Interviewer: The target is the 4-vinyl reductase 4VR domain-containing protein from a Candidatus Jordarchaeia archaeon.

Target sequence: MVEFSEELEADLRRILGEVEVDGDGRIFYGGMRYVFLDQDLFMVSFEEMMNFMGASMKTLLYPSVELSGYAVARQLMDGGVPPERVIEAYAEYNNPRGWGLTEVVRVDLERPEVVVRMHNQYVSSWLKENVKDLEVRFPFYECGWGMNWVGAVKAALERLGCKVGRLVVEETECLARGGRFCEFVIRGEE

Starting binder: NDVEKLLRKIFTFLNFAEFILNQIEALIKSGKITEENREDAIEVLRKMLDMLDKFEEELNKTPDDGSEVIEILKKEIKQAKKRAQSLLDELEKM

Designer: All structures and binding changes here come from a model's predictions for each variant, not from measurements.

Interviewer: What does the first step, L27A/E36Y, do?

Designer: It brings a large predicted loss. In the starting design, our reference, the binder's Leu27 packs against the target's Leu60 and Pro63, and its Glu36 against Thr59. The variant has no reliable placement. Alanine may leave that nonpolar patch uncovered, though the tyrosine could also be responsible.

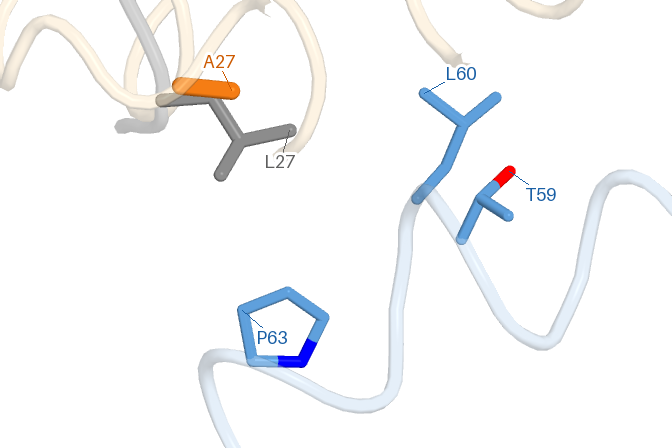
L27A near the target's Thr59, Leu60 and Pro63, with the old side chain gray, the new one orange and target residues blue. These views use one predicted model apiece and draw its polar contacts as dashes; only those that persist from model to model count as bonds in the text.

Interviewer: And F13M/K47S?

Designer: Predicted binding is sharply reduced. The binder's Phe13 and Lys47 both rest on the target's Phe52, and the lysine also hydrogen-bonds to its backbone. The model cannot dock this variant convincingly, perhaps because methionine lacks the ring and serine the reach.

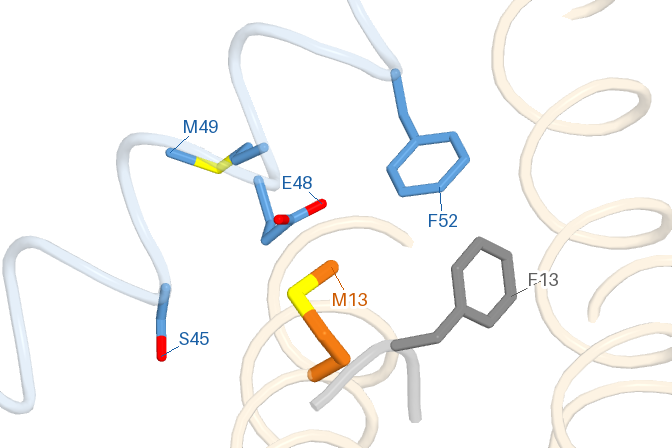
F13M beside the target's Ser45, Glu48, Met49 and Phe52.

Interviewer: What about D40L/A41P?

Designer: It is predicted to bind far worse, with no dependable pose. The binder's Asp40 normally lies against the target's Ser56 and Leu60 and hydrogen-bonds to Thr59, a bond leucine cannot make. Ala41 only grazes Leu60, but proline there could disrupt the binder's second helix.

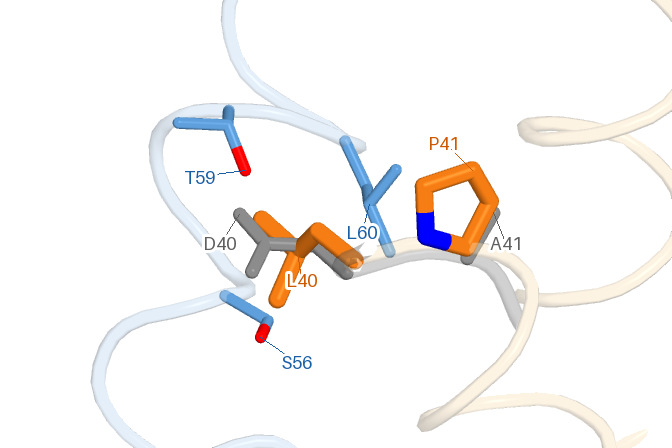
D40L/A41P overlaid on the earlier design's pose, with the target's Ser56, Thr59 and Leu60.

Interviewer: How does F19Y/Q23N fare?

Designer: It gives a predicted gain and becomes the reference. Both swaps, in the binder's first helix, preserve their contacts: Tyr19 packs on the target's Met49 and Leu61, while Asn23 touches Leu61 and hydrogen-bonds to Ser64. The binder's Thr12 also now meets the target's Ser45. The shorter amide might let the helix sit closer, but neither swap can be credited alone.

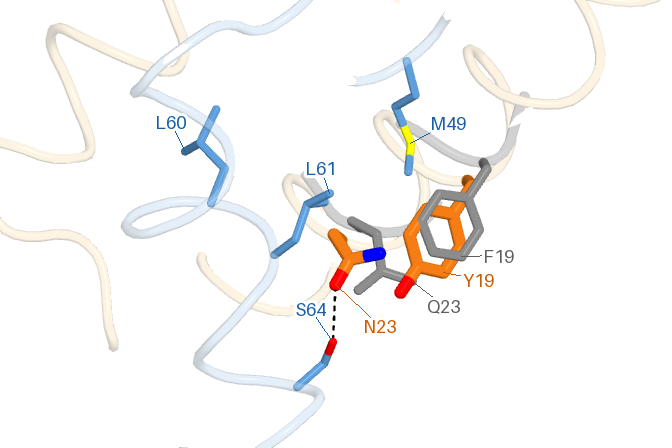
F19Y/Q23N with the target's Met49, Leu60, Leu61 and Ser64.

Interviewer: What happens with N23H/K47E?

Designer: The predicted loss is large. The binder's His23 still touches the target's Leu61 and bonds to Ser64. Glu47 stays against the target's Phe52 but loses the backbone hydrogen bond, as a carboxylate cannot donate one. The binder's Lys32 also ends up near the target's Lys154, so repulsion may contribute.

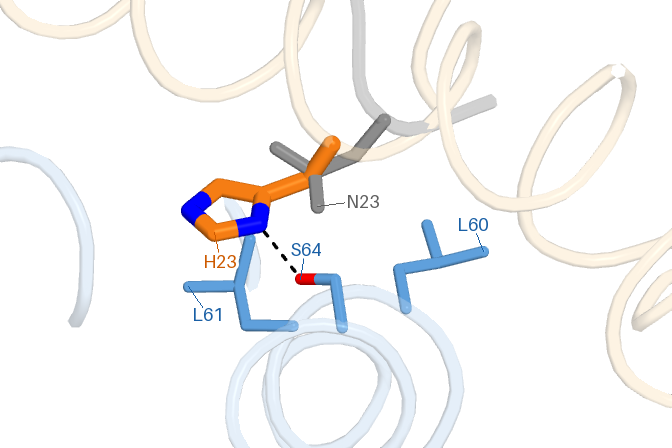
N23H with the target's Leu60, Leu61 and Ser64.

Interviewer: And F16W/L27V?

Designer: This pair is predicted to bind much worse. The binder's Trp16 keeps the phenylalanine's contacts with the target's Glu48, Met49 and Phe52, and adds Ser45. Val27 touches Pro63 but no longer Leu60. Valine may be too short and suits helices less well, although the bulky tryptophan could share the blame.

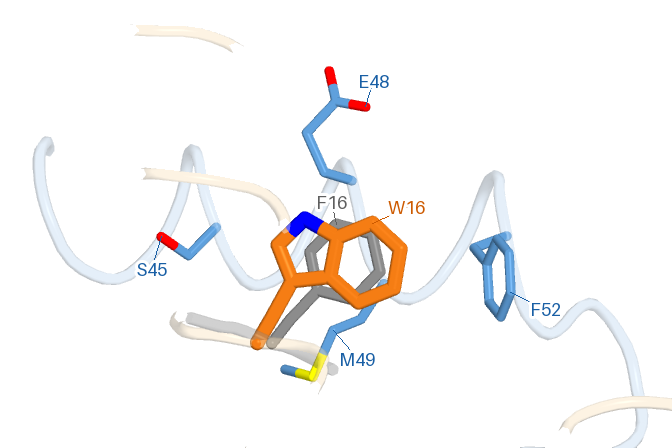
F16W with the target's Ser45, Glu48, Met49 and Phe52.

Interviewer: What about F16L/L27Y at those same positions?

Designer: Predicted binding is greatly reduced. The binder's Leu16 loses the target's Glu48, and its Thr12 leaves Ser45. Tyr27 keeps the target's Leu60 and Pro63 and even bonds to the Leu60 backbone. The contacts don't readily explain so big a drop.

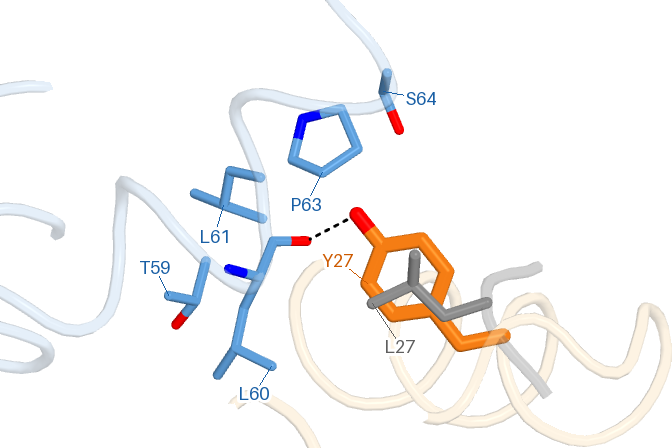
L27Y with the target's Thr59, Leu60, Leu61, Pro63 and Ser64.

Interviewer: What does D2A/N37Q do?

Designer: Predicted binding is improved, so this is the new reference. The binder's Asn37 only brushes the target's Thr59 and Leu60, whereas the longer Gln37 packs on Thr59 and bonds to its backbone. The binder's Asp40 gains a hydrogen bond to Ser56 and packing on Thr59, though its Met48 leaves Phe52. Binder position 2 makes no lasting contact either way, so glutamine is the likelier, though unisolated, cause.

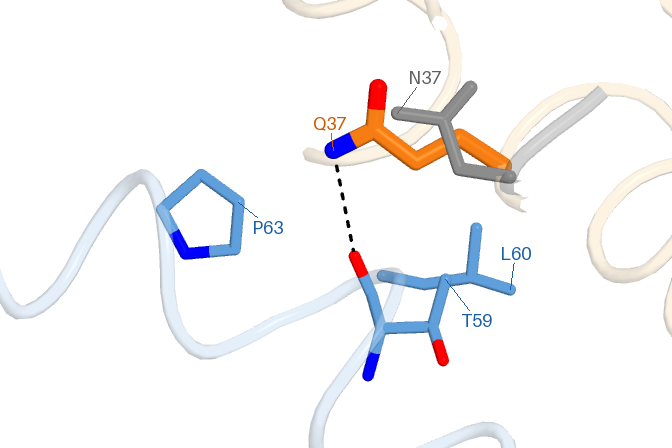
N37Q with the target's Thr59, Leu60 and Pro63.

Interviewer: And F11A/L49I?

Designer: Predicted binding is essentially unchanged, and the reference stays. Neither binder position touches the target consistently, before or after, which probably explains the tolerance.

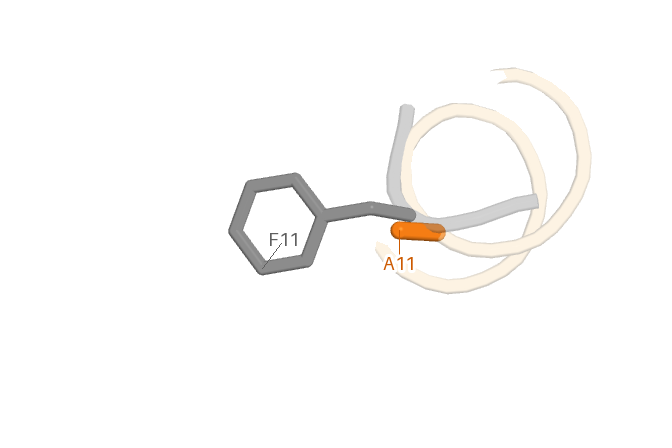
F11A, with no target residue near enough to draw.

Interviewer: How about I20Y/I24F?

Designer: A large predicted loss follows. In the reference, the binder's Ile20 nestles against the target's Met49, Phe52 and Met53, and its Ile24 against Leu60. The variant finds no credible pose, suggesting that this greasy center lacks room for two added rings.

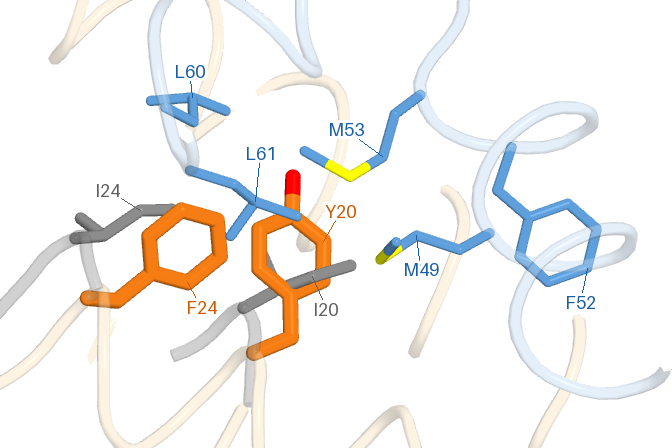
I20Y/I24F with the target's Met49, Phe52, Met53, Leu60 and Leu61.

Interviewer: What comes of E36R/D40S?

Designer: Predicted binding holds about level, so neither swap is kept. The binder's Arg36 has only a glancing contact with the target's Thr59. Ser40 keeps the hydrogen bond to Ser56 but not to Thr59, and the binder's Gln37 loses its bond too, while its Thr12 picks up the target's Glu48. A small polar residue seems adequate at 40.

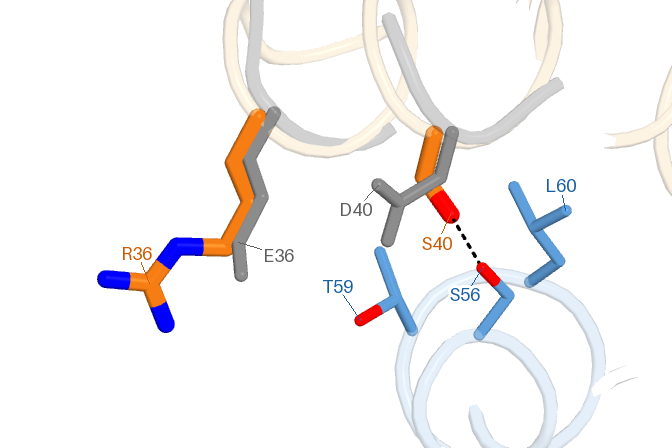
E36R/D40S with the target's Ser56, Thr59 and Leu60.

Interviewer: And F16N/N22A?

Designer: There is no real predicted change. The binder's Asn16 gives up the target's Glu48 and Phe52, keeps Met49 and bonds to the Ser45 backbone, which may compensate. Binder position 22 stays off the interface. The reference stands.

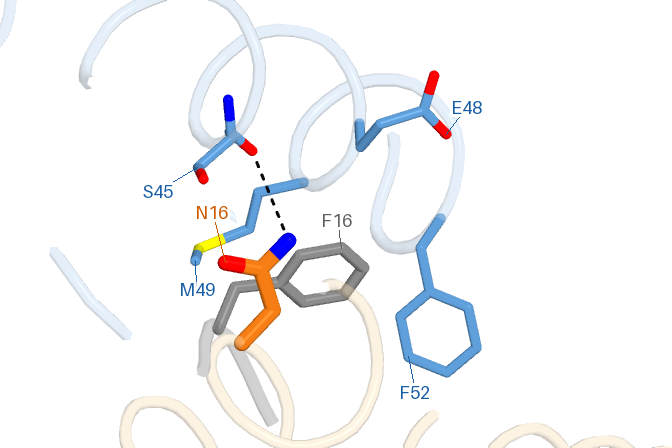
F16N with the target's Ser45, Glu48, Met49 and Phe52.

Interviewer: What about F16L/D40E?

Designer: It is predicted to bind about as well as the reference, which remains. The binder's Leu16 touches the target's Glu48 and Met49 but not Phe52. Glu40 keeps both hydrogen bonds, to Ser56 and Thr59, although it and the binder's Ile24 lose Leu60. Tolerance of Leu16 here hints that Tyr27 drove the loss with F16L/L27Y, though the backgrounds differ.

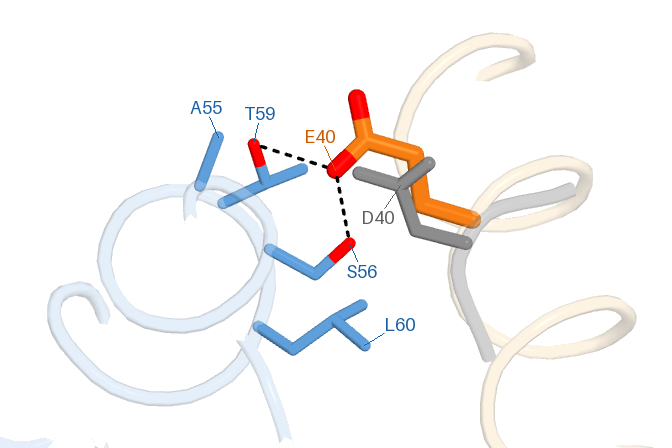
D40E with the target's Ala55, Ser56, Thr59 and Leu60.

Interviewer: How does I24Y/L27W fare?

Designer: Far worse binding is predicted, and the placement becomes uncertain. The binder's Ile24 and Leu27 share the target's Leu60, with Leu27 also on Pro63. Two big aromatics one helical turn apart probably crowd that patch.

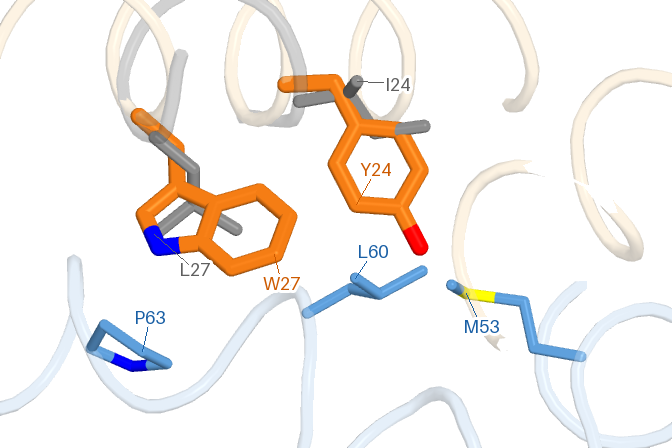
I24Y/L27W overlaid on the earlier design's pose, with the target's Met53, Leu60 and Pro63.

Interviewer: And F13M/I24L?

Designer: That gives a predicted loss. The binder's Met13 and Leu24 still touch the target's Phe52 and Leu60 respectively, but their neighbors shift. The binder's Phe16 trades Phe52 for Ser45, Ile20 loses Met49 and Leu27 loses Leu60, while its Met51 gains Phe52. Shape seems to matter here as well as hydrophobicity.

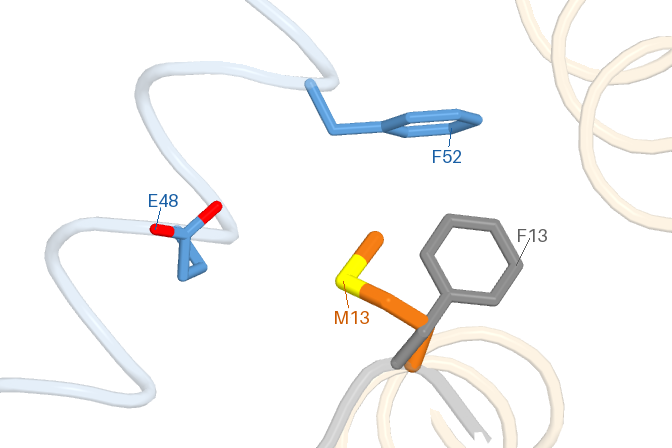
F13M with the target's Glu48 and Phe52.

Interviewer: What does N23Y/D40F do?

Designer: Predicted binding is steeply reduced, with no trustworthy pose. In the reference, the binder's Asn23 bonds to the target's Ser64, and its Asp40 to Ser56 and Thr59. Phenylalanine cannot serve those hydroxyls, and tyrosine may be too long for the asparagine's place.

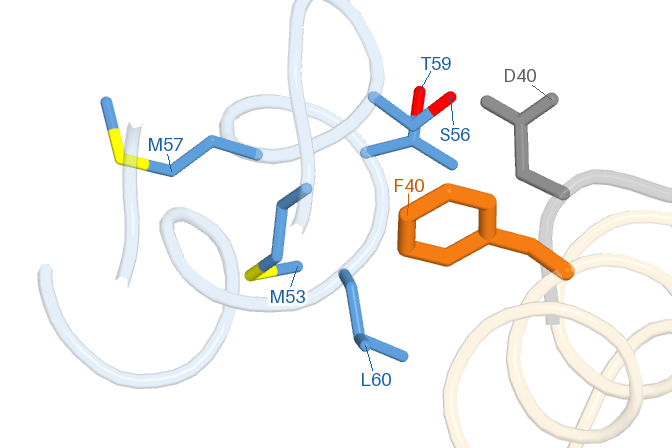
D40F with the target's Met53, Ser56, Met57, Thr59 and Leu60.

Interviewer: What about F16T/D40H?

Designer: It is predicted to bind worse. The binder's Thr16 retains only the target's Met49, without the backbone bond asparagine makes. His40 bonds to Ser56 but not Thr59. The binder's Gln37 loses its bond and Ile20 loses Met49, though its Met48 regains Phe52. Serine at 40 tolerates the same missing bonds, so histidine's bulk or the threonine may be at fault.

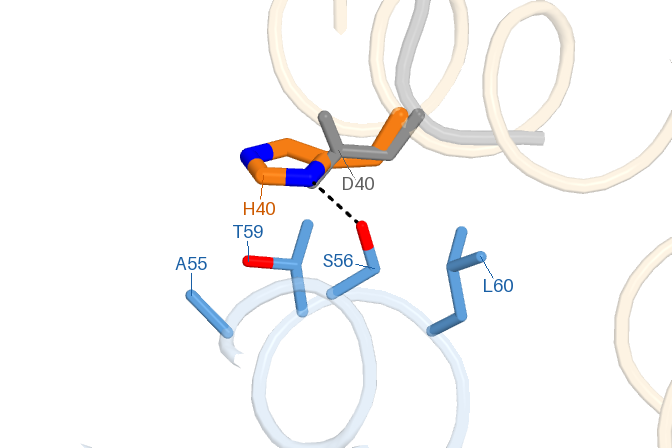
D40H with the target's Ala55, Ser56, Thr59 and Leu60.

Interviewer: Which design comes out best?

Designer: The one carrying D2A/F19Y/Q23N/N37Q. It shows a large predicted gain over the start, with a confidently modelled interface.

Its sequence: NAVEKLLRKIFTFLNFAEYILNNIEALIKSGKITEEQREDAIEVLRKMLDMLDKFEEELNKTPDDGSEVIEILKKEIKQAKKRAQSLLDELEKM

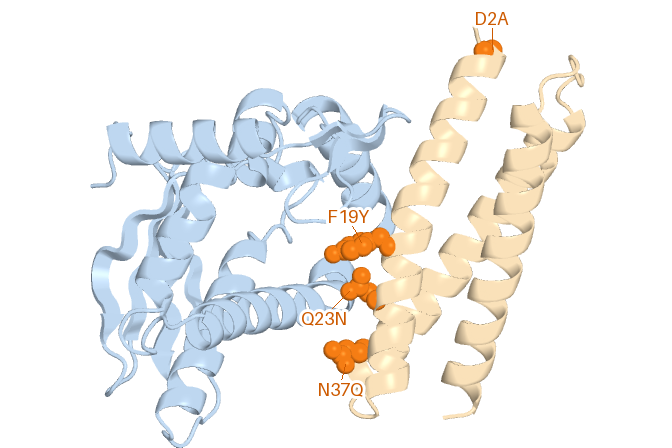
The final complex, with the target pale blue, the binder pale orange and side chains differing from the start as orange spheres.

Interviewer: So what does this target want from a binder?

Designer: The predictions favor a close-fitting hydrophobic center, with the binder's Phe13, Tyr19, Ile20, Ile24, Leu27 and Val44 covering the target's Met49, Phe52, Met53, Leu60, Leu61 and Pro63. Around it they favor hydrogen bonds: the binder's Asn23 to Ser64, Gln37 to the Thr59 backbone, Asp40 to Ser56 and Thr59, and Lys47 to the Phe52 backbone. Binder position 16 appears to accept leucine or asparagine as well as phenylalanine, and 40 serine or glutamate.

Since the swaps come in pairs, individual blame is inferred. Still, the predictions argue against rings at binder positions 20, 23 and 24, shrinking or enlarging Leu27, replacing Phe13 or Lys47, proline at 41, and a nonpolar side chain at 40.